Tuning a minibinder against a Microbacterium acetyltransferase

The target is a putative acetyltransferase from Microbacterium, possibly a single domain of it: MWQFRDDDLTDPRSRAFVLEHLADMYRQSPDESVHALDVDALRAPEVRFVTVWRDEEILAVGGYRRTGPQDAELKSMRTAPSVRGQGLGRLLLRHLTDLARAEGITTLWLETGSTADFRAARGLYLSEGYTPCGPFGDYREDPESVFYRRDLTQGSMQAVPGTLEQ

The starting design is an 84-residue minibinder: SRLFDKLKAFVKKNYPGFSDAGADEFVDIVMKIKNKKSFDELEQPLFEIFVRELGLDPNDPETRKKFRDLVLLMIFIKELFGPR

Every structure and outcome here is a model's prediction, and none has been measured.

The binder's fourth helix lays L72, L73, I75, F76, I77, L80 and F81 against a largely hydrophobic target surface that includes L19, L22, L42, V47 and F49. Its first helix runs beside target L37 to A41, its third meets target Y26 to Q28, and its tail reaches target E111, D138 and Y139. Each candidate mutates the working design, the best binder so far, and is compared with it.

What does K13R + F39T do? K13 forms salt bridges with target D38 and D40, and F39 rests on target Y26 and Q28.

Prediction: The pair is tolerated, ranking about level, and the working design stays. R13 keeps the bridge to D38, while T39 touches target M25 and Y26. Preserving the positive charge probably helps.

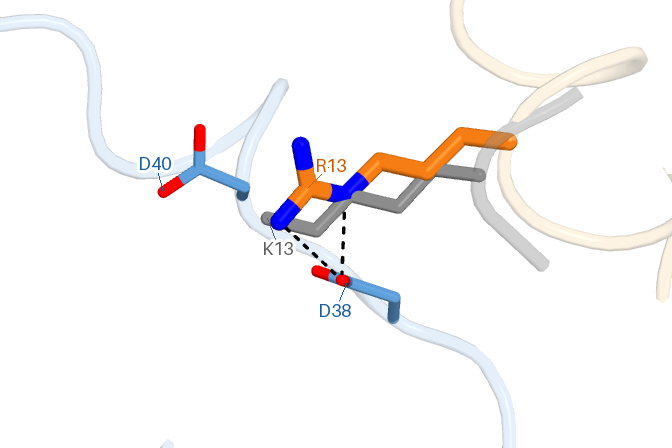
K13R beside target D38 and D40, with the old side chain gray, the new one orange and target residues blue. These views use one predicted model apiece and draw its polar contacts as dashes; only those that persist from model to model count as bonds in the text.

How does F10Y + F76Y + I77V + R84E fare? F10 touches target A41, F76 sits among target V18, L19, L22, L42 and F49, I77 contacts target A41 and L42, and R84 pairs with target E111.

Prediction: This candidate comes out behind. Y76 hydrogen-bonds to target S76 but loses L19 and F49, Y10 bonds to the target D38 backbone as binder N14 lets go of it, and E84 lies near the like-charged target D138. A hydroxyl may suit the greasy pocket poorly, though no mutation is isolated.

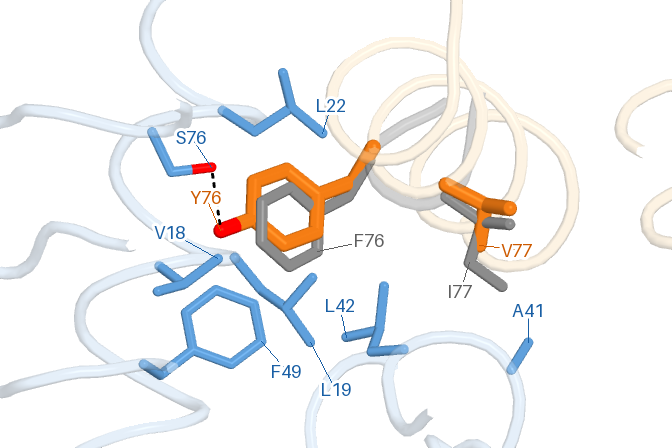
F76Y and I77V with target V18, L19, L22, A41, L42, F49 and S76.

What about F10R + K65Y? F10 leans on target A41, and K65 makes a salt bridge with target D31.

Prediction: The effect is strongly negative, and no reliable binding pose emerges. Putting a charge on a nonpolar contact or removing the bridge could be responsible.

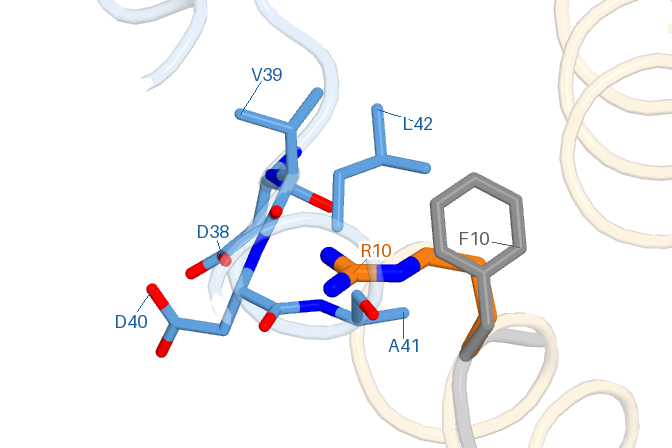
F10R laid onto the earlier pose, near target D38 to L42.

Where does N14D + L80M land? N14, in helix 1, touches target L37 and hydrogen-bonds to the target D38 backbone. L80 lies against target V47, F49 and K75.

Prediction: It falls behind. D14 keeps the bond but brings a negative charge next to D38, and M80 trades V47 for target L42. Repulsion and altered packing are both plausible costs.

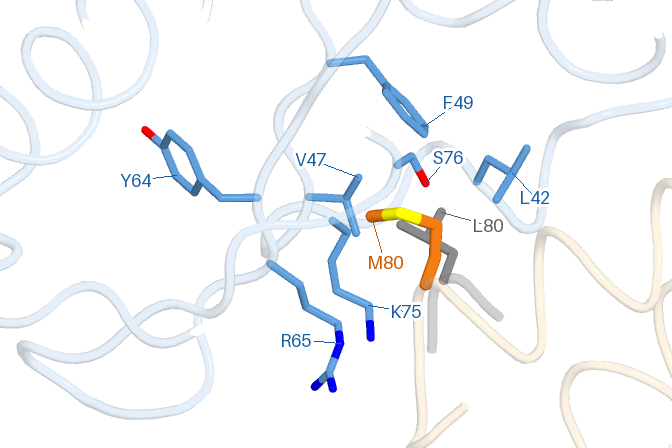
L80M among target L42, V47, F49, R65 and K75.

What follows from N14S + I75V? N14 holds target L37 and D38, while I75 contacts target L22 and Y26.

Prediction: The effect is negative. S14 only grazes L37 and loses the backbone bond in this model, and V75 reaches just Y26. The shorter side chains may fill the interface less well.

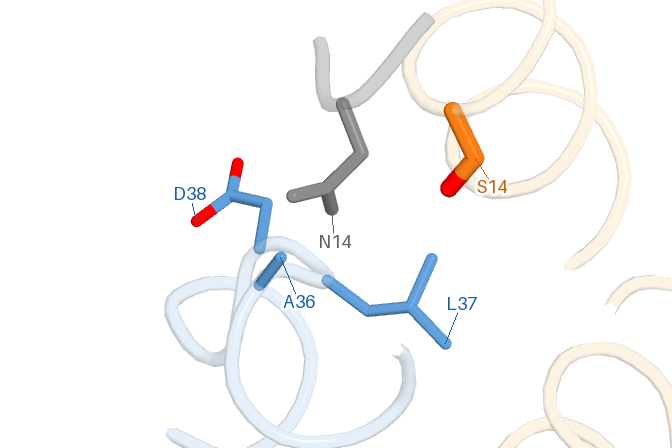
N14S next to target A36, L37 and D38.

How about N35W + K36F + F76Q + F81K? N35, in a loop, brushes target Y26, and K36 lies against the like-charged target R27. F76 fills the hydrophobic pocket, and F81 touches target A44, V47 and R65.

Prediction: The set is severely damaging, leaving no dependable pose. Making both phenylalanines polar is a likely cause, though the other mutations may contribute.

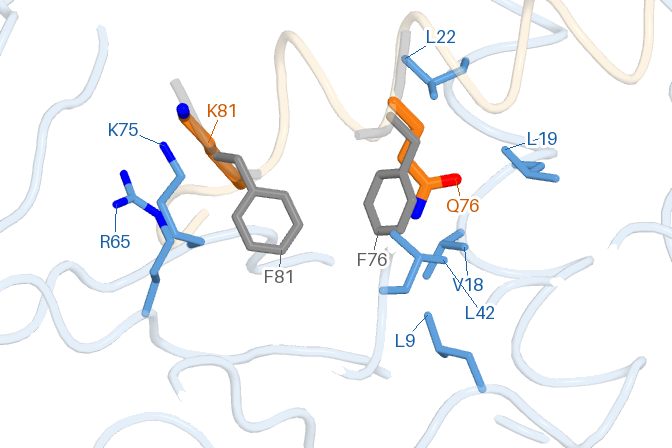
F76Q and F81K laid onto the earlier pose, with target V18, L19, L22, L42, R65 and K75.

What happens with N14D + R84I? N14 bonds to the target D38 backbone, and the terminal R84 forms a salt bridge with target E111.

Prediction: This pair comes out far behind, and the model cannot place the binder with confidence. An acid near D38 is again a suspect, but no contacts are available to explain so large a drop.

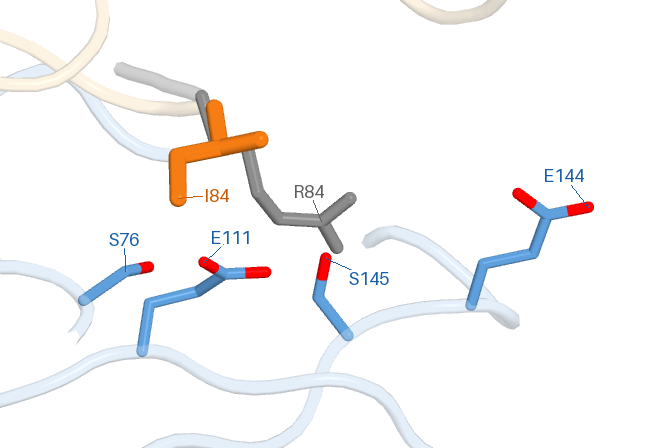
R84I near target S76, E111, E144 and S145.

What does I75V + F81Y bring? I75 meets target L22 and Y26, and F81 rests on target A44, V47 and R65.

Prediction: The candidate trails the working design. V75 has no consistent target contact, while Y81 keeps A44 and V47 and bonds to R65 through its backbone. Valine may be too short here, although the tyrosine could share the blame.

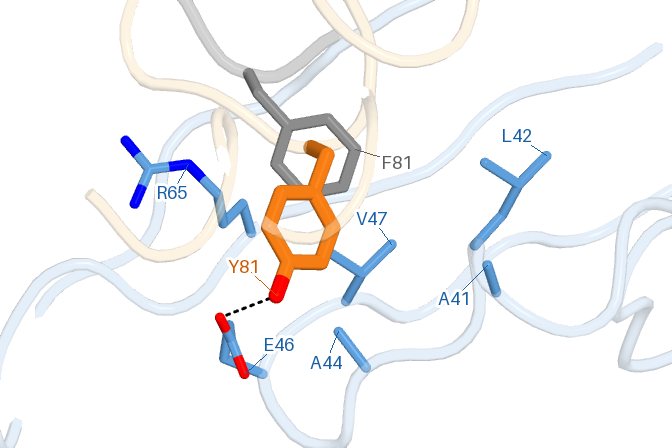
F81Y with target L42, A44, E46, V47 and R65.

How does K36P + L73M compare? K36, at the start of helix 3, sits close to target R27, and L73 touches target L19 and L37.

Prediction: It comes out ahead and becomes the working design. P36 rests on target Y26, and M73 adds target V39 to the leucine's contacts. Proline suits a helix's first turn and removes a charge repulsion, while flexible methionine reaches farther. Either or both may account for the gain.

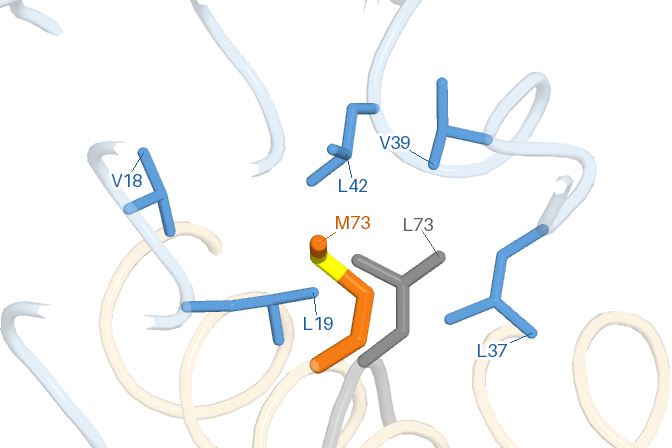
L73M among target V18, L19, L37, V39 and L42.

What comes of L70K + G82F? L70, in helix 4, skims target L37. G82, just past that helix, makes a backbone hydrogen bond to target K75.

Prediction: The pair is highly damaging. K70 contacts L37, but F82 loses the bond, and binder K6 and F10 slip off target A41. Glycine may allow a backbone shape that phenylalanine cannot easily adopt.

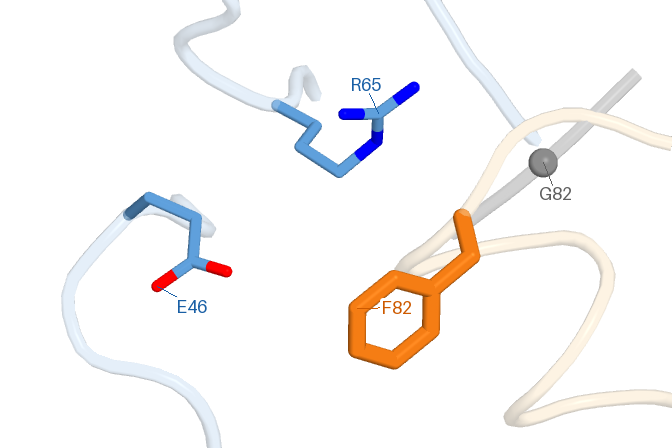
G82F beside target E46 and R65.

What is the result of K13L + N14S? K13 pairs with target D38, and N14 bonds to that residue's backbone.

Prediction: The effect is negative. S14 keeps the bond this time, and L13 still touches D38 but cannot form a salt bridge. Since the arginine candidate held level, the missing charge is a reasonable suspect, alongside the smaller serine.

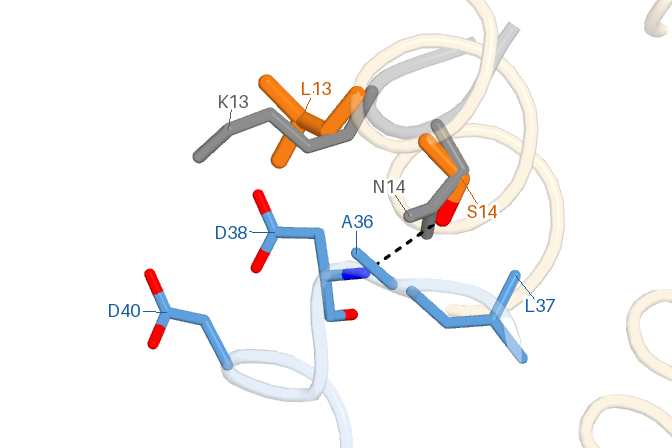
N14S and K13L with target A36, L37, D38 and D40.

What about F4H + E43K? F4, in helix 1, has no regular target contact, and E43, in helix 3, hardly reaches target Q28.

Prediction: The pair is advantageous and is carried forward. K43 hydrogen-bonds to Q28, while H4 stays off the interface. Lysine's reach offers the simplest explanation, though an indirect effect of H4 remains possible.

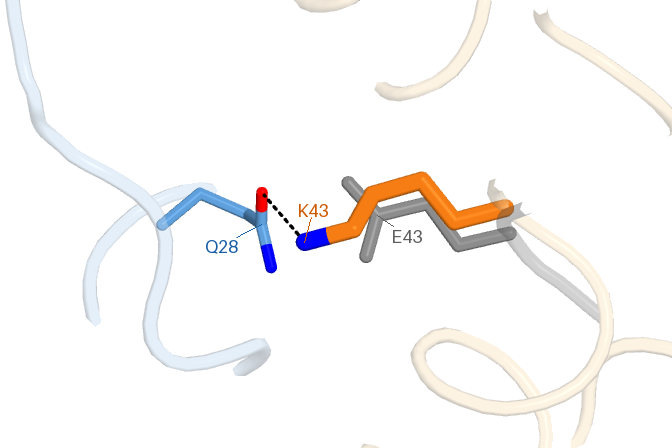
E43K next to target Q28.

How does V27T + R68M turn out? V27, in helix 2, makes no lasting contact with the target. R68, in helix 4, now touches target Q28, bonds to the target S29 backbone and pairs with target D31.

Prediction: Little changes, so the working design stands. M68 keeps only Q28, which gains a hydrogen bond from binder D40. The arginine's polar contacts seem dispensable, perhaps offset by that bond.

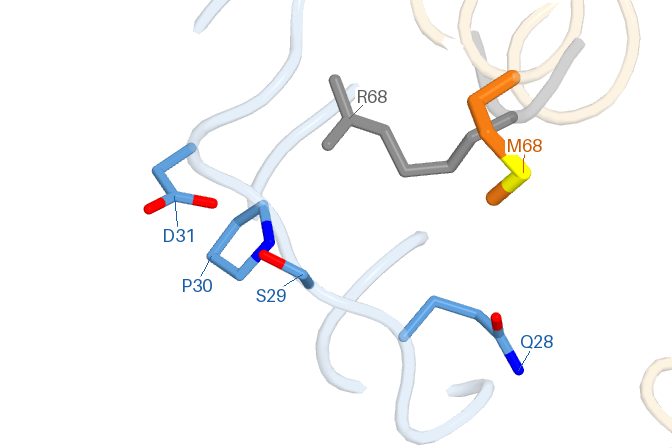
R68M with target Q28, S29, P30 and D31.

What does L3A + K6A do? Both sit in helix 1, where L3 has no stable target contact and K6 hydrogen-bonds to the target A41 backbone.

Prediction: This candidate comes out behind. A6 cannot make that bond, and binder F10 shifts from A41 toward target L37 and D38. K6 probably helps position the helix, though losing L3 might also loosen the fold.

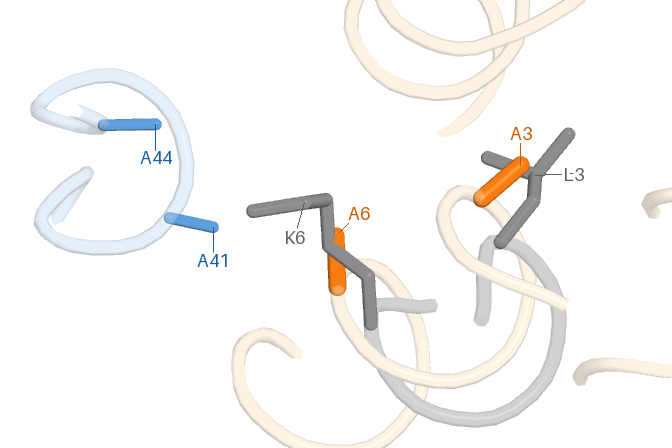
K6A and L3A with target A41 and A44.

Where does A9N + F26M + R68M + R84E land? A9 in helix 1 and F26 in helix 2 stay clear of the target. R68 engages target Q28, S29 and D31, and R84 pairs with target E111.

Prediction: The effect is positive, and this becomes the working design. M68 rests on Q28, E84 only brushes target D138, and N9 and M26 remain off the interface. Binder D40 bonds to Q28, and the G82 backbone to target R65. With salt bridges lost, the contacts do not readily explain the gain.

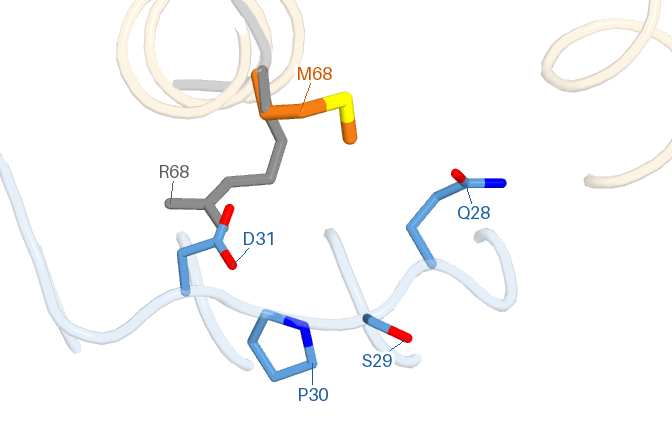
R68M beside target Q28 to D31.

The best design overall carries F4H + A9N + F26M + K36P + E43K + R68M + L73M + R84E. It comes out far ahead of the start in the prediction, with a confidently modelled interface: SRLHDKLKNFVKKNYPGFSDAGADEMVDIVMKIKNPKSFDELKQPLFEIFVRELGLDPNDPETRKKFMDLVLMMIFIKELFGPE

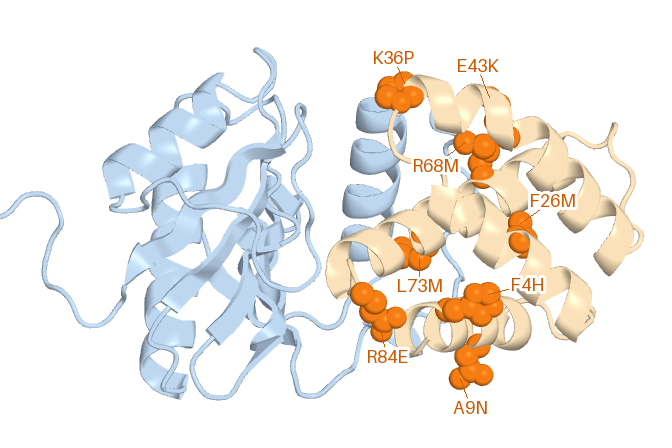
The final complex, with the target pale blue, the binder pale orange and side chains that differ from the start as orange spheres.

Because mutations were always combined, lessons about single positions are inferences. The predictions favor a hydrophobic fourth helix: F76 in the pocket of target V18, L22, L42 and F49, M73 reaching target L19, L37 and V39, and L72, I75, I77, L80 and F81 around them. G82 should keep its backbone bonds to target R65 and K75.

In helix 1, they favor K6 and F10 against target A41, a positive residue at 13 for target D38 and D40, and asparagine at 14. In helix 3, they favor P36 by target Y26 and R27, with K43 bonding to target Q28. The arginines at 68 and 84 appear replaceable. The changes to avoid are polar groups at 10, 76 or 81, shorter side chains at 6, 14 or 75, an acid at 14, and bulk at 82.